Side-chain replacements in a minibinder against a DUF7673 protein

The starting design was an 83-residue minibinder that laid its second and third helices against a DUF7673 domain-containing protein from Pseudomonadota. All structures and binding outcomes described here were computed, not measured.

Target sequence, possibly one domain of the protein: MTVLDIDPPLAALNRLIAIAQSDTGQARRVADFLLAWWNADDCGRFDFRDLWMVDRTIADDILSVLSLIALRQSYPDAYGLGEAFERLVKDWRPQLGAPSAPHHA

Starting binder sequence: MNAEKFSNSELSKQMVKAQDKKDAQAQMILAAELLRRMLANPEKREKYDEAFDLYEQAAMLKGAERKAALEKMRKVLEEAEAN

Folding the sequences together gives this model.
């Protein structure tokens, strides 16, 4: 099994992380979505109207990741993505400084 | 990596190895296979959920607590496949 063969919600998650790390005009909105899952209390909430402001394929990937979030009470660390999300915090929420290891209740 | 061919015991071993190495891509591929097995075996859902929880906890633990969580994960996954 390669990365291309992984479960569709995890493949969608991988694509969204790449977009959030890019310079595209949609990167901030995707990062807002991801960080709301990771730590809404510190990183903010996701405004559902931003689904109107992203490409259809990105909106579909967000919906796919929402299905994963709804399926299990898990954070990205369960999928080996804790360091990637810490990078997103540094990129998009630099005002938080160097956040401590806990990123959820 | 061909994670579909691993037994639950070998899948657990590879997940531990990937976490020790901080190999994010390997962890994601292995977690994706674990998720597929959970969805394919709804009668064993609670055991697979427990394994995922232990793996997540282990990422935030060190020393004896981490080792204990990972040993329990291996045992739970072996039990899920035994019956």
């Amino acid at each position: 099994m390669t990365v291309l063969d992984i479960d569709p919600p995890l493949a969608a998650l991988n694509r969204l992380i790449a977009i959030a790390q890019s310079d595209t005009g949609q990167a901030r909105r995707v990062a807002d979505f991801l960080l709301a899952w990771w730590n809404a209390d510190d990183c903010g909430r996701f405004d559902f109207r931003d689904l109107w402001m992203v490409d259809r394929t990105i909106a579909d990937d967000i919906l796919s990741v929402l299905s994963l979030i709804a399926l299990r009470q898990s954070y990205p660390d369960a999928y080996g993505l804790g360091e990637a999300f810490e990078r997103l915090v540094k990129d998009w929420r630099p005002q938080l400084g160097a956040p401590s290891a806990p990123h959820h209740a | 990596m061909n994670a579909e061919k691993f037994s639950n015991s070998e899948l657990s071993k590879q997940m531990v190895k990937a976490q020790d190495k901080k190999d994010a891509q390997a962890q994601m591929i292995l977690a994706a296979e674990l998720l597929r097995r959970m969805l394919a075996n709804p009668e064993k859902r609670e055991k697979y959920d427990e394994a995922f929880d232990l793996y997540e906890q282990a990422a935030m633990l060190k020393g004896a607590e981490r080792k204990a969580a990972l040993e329990k994960m291996r045992k739970v996954l072996e039990e899920a496949e035994a019956n």

On binder helix 2, Q27, M28, I29, A31, M38 and L39 met target G80, N14, V3, Y79, R72 and L71, respectively. Helix 3 surrounded target R72, with binder D49 and D53 forming salt bridges to it and F52 lying against it. Farther along that helix, E56 and M60 reached target A78 and D77. Each variant was made from the best design so far, the incumbent, and compared with it.

The first replacement, L35→I, changed a helix 2 leucine that grazed target D7, L10, L68 and L71. The variant was expected to be a weaker binder. It could not be placed reliably on the target, but isoleucine branches close to the backbone and may have suited the helix less well.

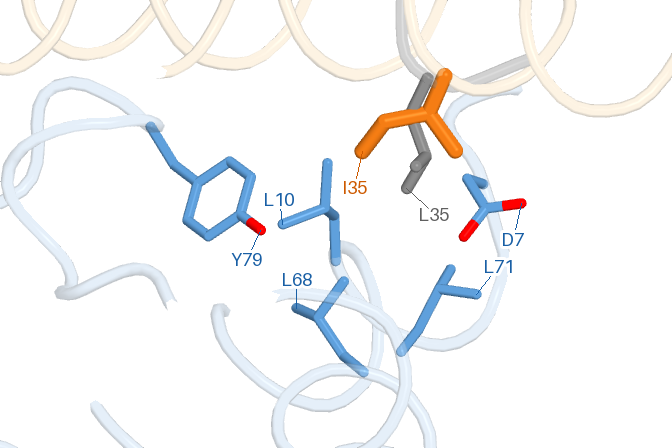
L35→I overlaid on the incumbent's pose near target D7, L10, L68, L71 and Y79, with the old side chain gray, the new one orange and target residues blue. In every panel, a dashed line is a polar contact in that particular model; the text goes by what most predictions agree on, which may be fewer bonds.

In the binder's N-terminal loop, E4→D shortened an acidic side chain that rested on target M1. The replacement was computed to be about neutral and was not kept. The new contacts were uncertain, though preserving the charge in a loop plausibly disturbed little.

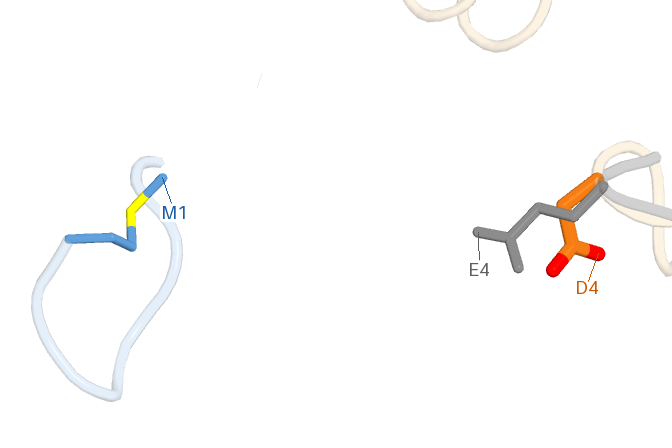
E4→D beside target M1.

E56→L put a hydrophobic residue where a helix 3 glutamate touched target A78. This was computed to be unfavorable. No dependable pose emerged, but leucine may have been a poor partner for the polar groups of the adjoining target loop.

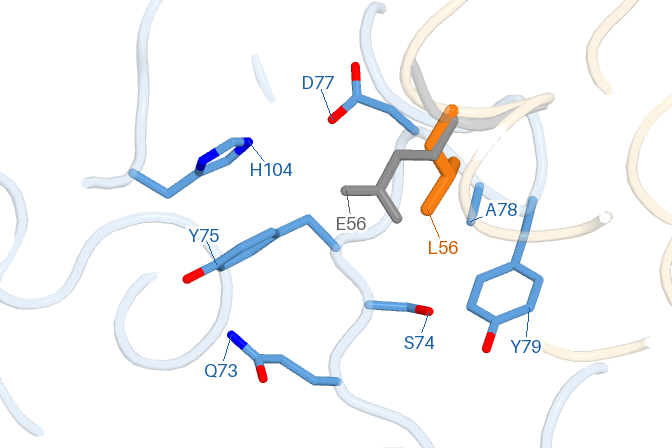
E56→L overlaid on the incumbent's pose near target S74, Y75, D77 and A78.

A3→Y added an aromatic ring to the binder's N-terminal loop, where alanine had no lasting contact with the target. The result was expected to be a weaker binder. Its placement was unresolved, and the contacts offered no explanation.

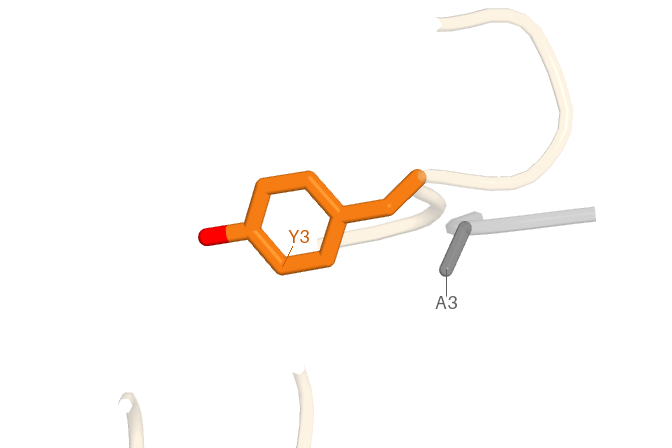
A3→Y, with no target residue near enough to draw.

On helix 3, M60→L exchanged the methionine lying against target D77 for a branched side chain. The exchange was computed to be unfavorable. The bound arrangement was unclear, but the shorter, less flexible leucine probably had little to offer a carboxylate.

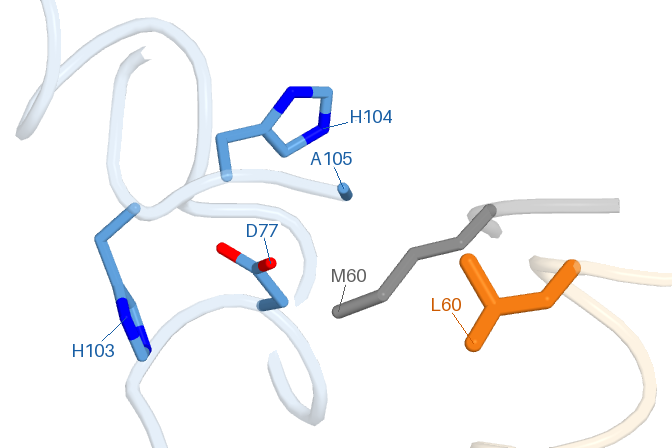
M60→L near target D77, H103, H104 and A105.

I29→M and A31→M were made together on helix 2, at residues touching target V3 and Y79, respectively. The double variant was expected to be a weaker binder. Its contacts could not be assigned. Crowding at position 31 was one possibility, although either replacement could have been responsible.

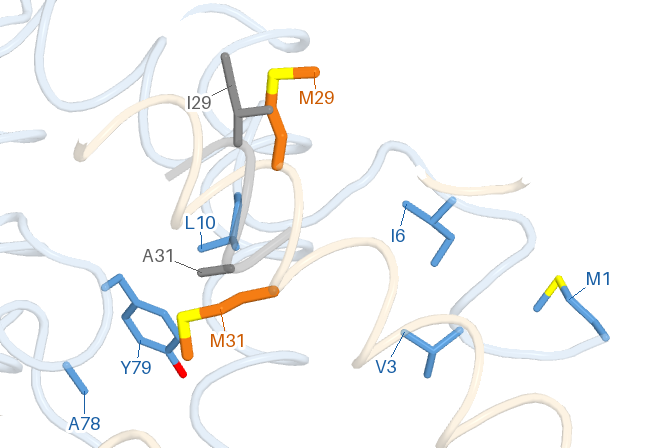
I29→M and A31→M near target V3, I6, L10 and Y79.

R45→Q replaced a helix 3 arginine that hydrogen-bonded to the backbone of target L71. Glutamine was computed to be unfavorable here. The model gave no trustworthy pose, but the shorter side chain may have failed to reach that backbone.

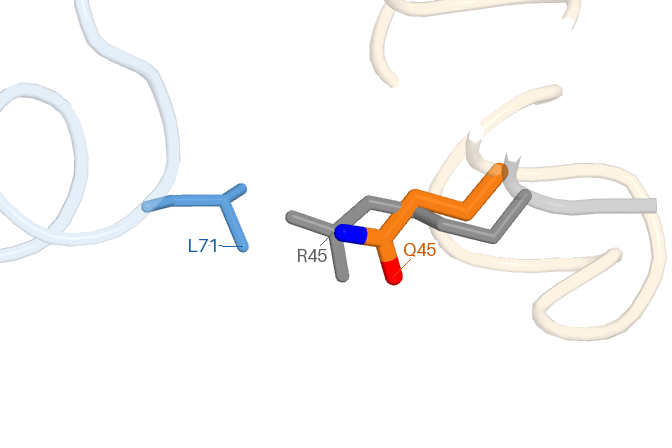
R45→Q beside target L71.

M60→R placed a positive charge where the helix 3 methionine met target D77. This variant was expected to be a stronger binder and became the incumbent. Binder R60 formed a salt bridge with target D77 and lay against target A101 and P102. Arginine probably succeeded where leucine had not because it kept a long, flexible chain while adding a complementary charge.

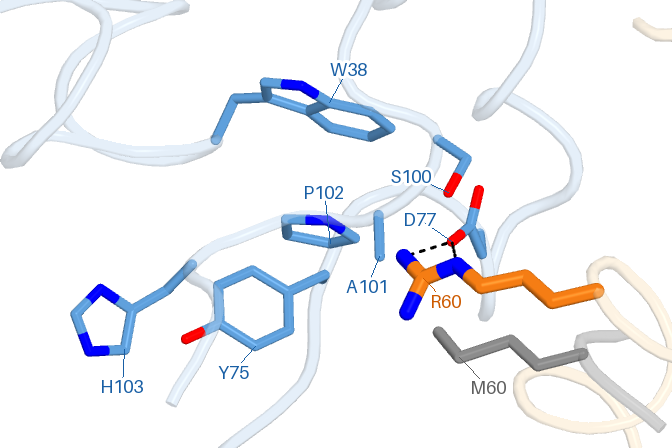
M60→R near target D77, A101 and P102.

With R60 in place, A31→Y and R36→F introduced two rings into helix 2, where the alanine contacted target Y79 and the arginine only brushed target I6. The pair was computed to be strongly unfavorable. No reliable complex was obtained. Both variants that enlarged binder A31 had lost ground, suggesting limited room there, but neither isolated that position.

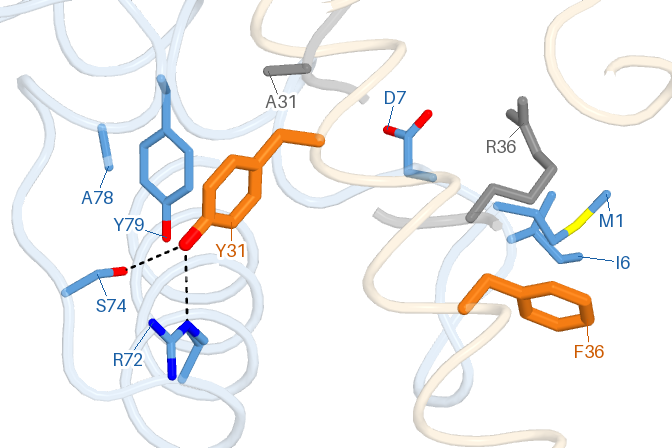
A31→Y and R36→F near target I6, D7, A78 and Y79.

E46→K reversed the charge of a helix 3 residue that made no persistent target contact. The reversal was computed to be unfavorable. The lysine also stayed clear of the target, while binder M28 lost a contact with target L10. An indirect shift in the fit was possible, but the contacts did not show how it arose.

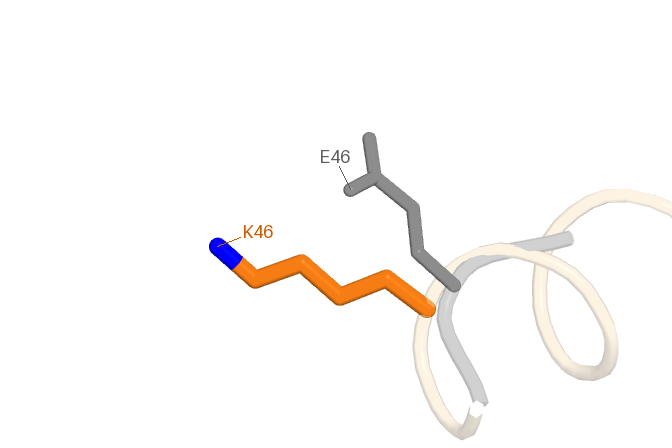
E46→K, with no target residue within drawing range.

L35→F enlarged a helix 2 residue resting on target L71, while F52→V removed the helix 3 ring beside target R72. Together they gave what was expected to be a much weaker binder. Its pose was undetermined. Crowding at one site, a cavity at the other, or both could have spoiled the fit.

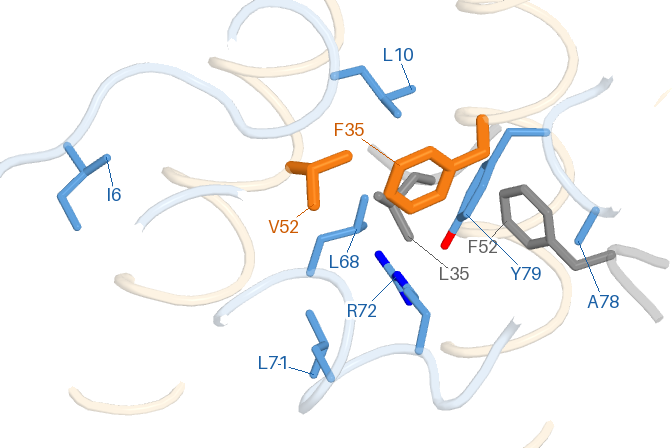
L35→F and F52→V near target L68, L71, R72 and Y79.

L39→E made an acidic residue of the helix 2 leucine that contacted target L71. The variant was expected to be a weaker binder. Although the glutamate could not be located with confidence, stripping water from a charge beside a nonpolar surface was a likely cost.

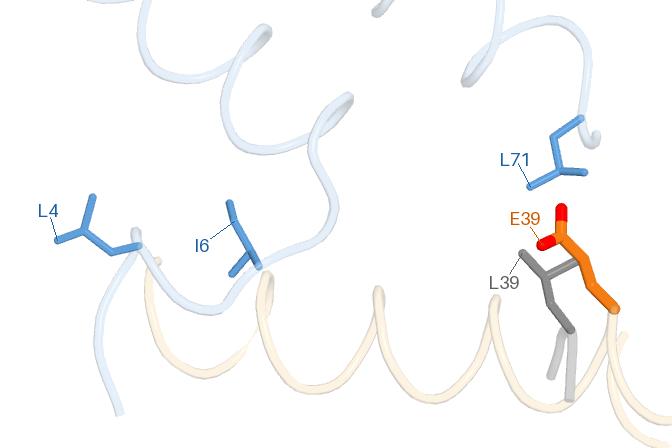
L39→E near target L4, I6 and L71.

F52→D and R60→L both altered helix 3. The phenylalanine had lain against target R72, and the arginine had paired with target D77 and touched A101 and P102. The combination was computed to be highly unfavorable, and it yielded no clear pose. Leucine could not keep the salt bridge and aspartate lacked the ring's broad surface, so either loss may have contributed.

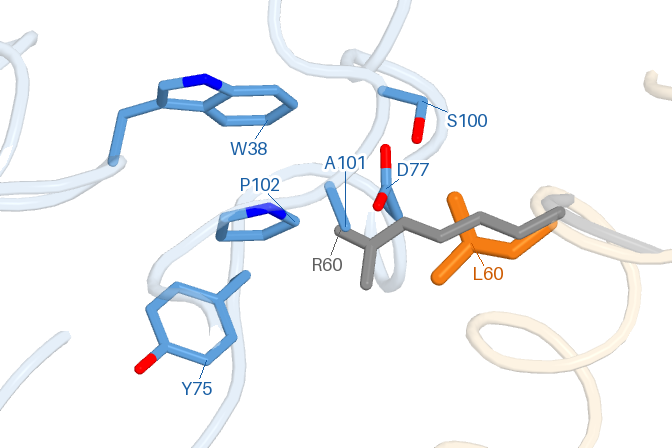
R60→L from the double variant, overlaid on the incumbent's pose near target D77, A101 and P102.

D49→N turned a helix 3 carboxylate, salt-bridged to target R72, into an amide of similar size. This design was expected to be a far weaker binder. Its contacts were uncertain, but so large an effect from so small a change in shape suggested that the negative charge itself mattered.

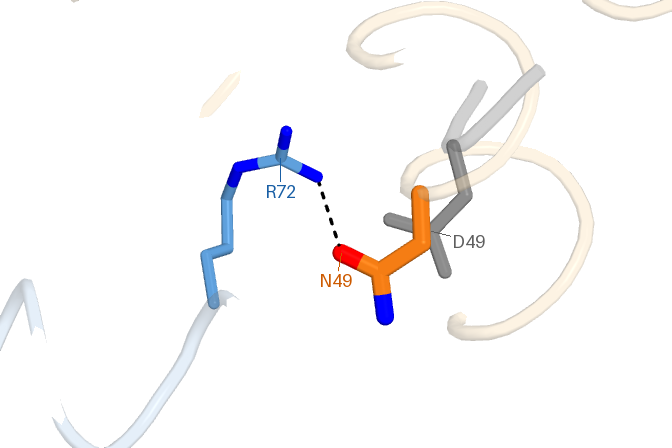
D49→N beside target R72.

On helix 1, V16→S put a small polar residue in place of a valine with no regular target contact. The replacement was computed to be strongly favorable and joined R60 in the incumbent. The serine did not engage the target either. Elsewhere, binder L35 gained a contact with target R72, and binder E56 lost one with target D77. The helices may have settled differently, but these changes did not explain the size of the gain.

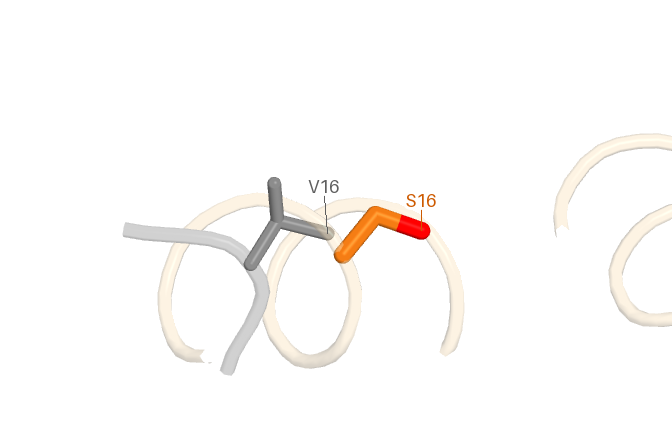
V16→S, with no target residue close enough to show.

L39→Y was paired with A64→P. In this incumbent the helix 2 leucine touched target L4, while the helix 4 alanine had no consistent target partner. The variant was expected to be a stronger binder, and both replacements were kept. Binder Y39 lay against target L4 and L71 and hydrogen-bonded to the L71 backbone, whereas P64 remained outside the interface. Binder F52 gained contacts with target A78 and Y79, and binder E56 with target S74. Binder R36 left target I6, and binder R45 lost its bond to the L71 backbone. Unlike glutamate, tyrosine may have suited the site by combining a nonpolar ring with a hydrogen-bond donor, though its effect was not separated from the proline's.

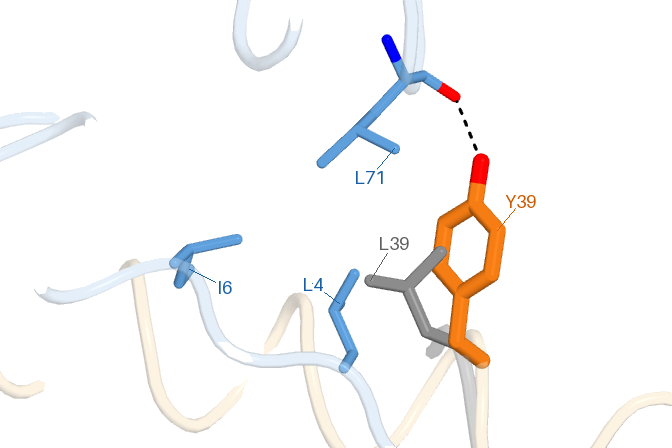
L39→Y near target L4, I6 and L71.

M28→Y replaced a helix 2 methionine nestled among target L10, N14 and L81. The change was computed to be very unfavorable and was not kept. No convincing pose was found, but a rigid ring may have been unable to fit a space that flexible methionine filled.

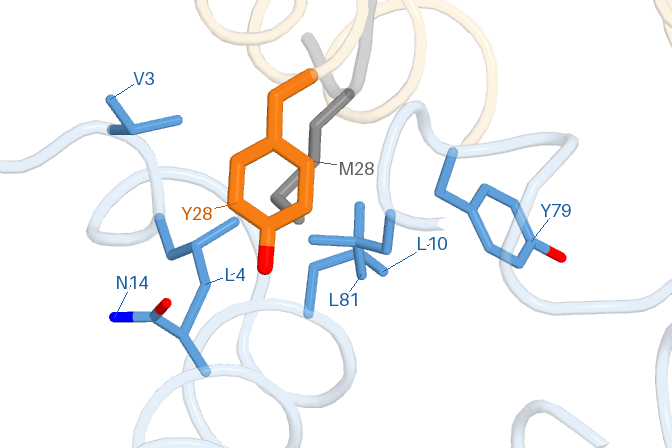
M28→Y near target L10, N14, Y79 and L81.

The best design overall carried V16→S, L39→Y, M60→R and A64→P. It was expected to be a much stronger binder than the starting design, and its interface was modelled with confidence.

Final binder sequence: MNAEKFSNSELSKQMSKAQDKKDAQAQMILAAELLRRMYANPEKREKYDEAFDLYEQAARLKGPERKAALEKMRKVLEEAEAN

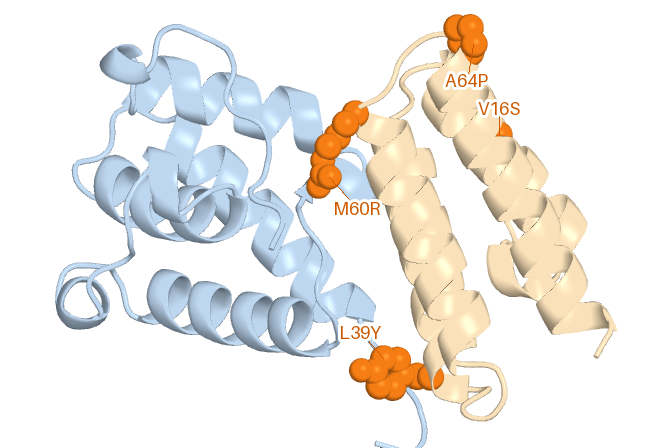
The final complex, with the target pale blue, the binder pale orange and the side chains that differ from the start as orange spheres.

The predictions favored a binder that complemented two target charges. Target R72 was held by acidic binder residues at 49 and 53, with L35, M38 and F52 around it, while target D77 was best met by arginine at binder position 60. Along helix 2, the favored design had flexible methionine at 28, small alanine at 31 against target Y79, and tyrosine at 39 against target L4 and L71. Away from the interface, serine was preferred to valine at binder position 16, and proline at 64 was tested only alongside Y39.

The predictions argued against neutralizing binder D49, and against tyrosine at 28, isoleucine at 35, glutamate at 39 or leucine at 56 or 60. Tyrosine at 3, glutamine at 45 and lysine at 46 were also disfavored. Enlarging binder A31 or removing the F52 ring looked risky, although that evidence came only from paired replacements.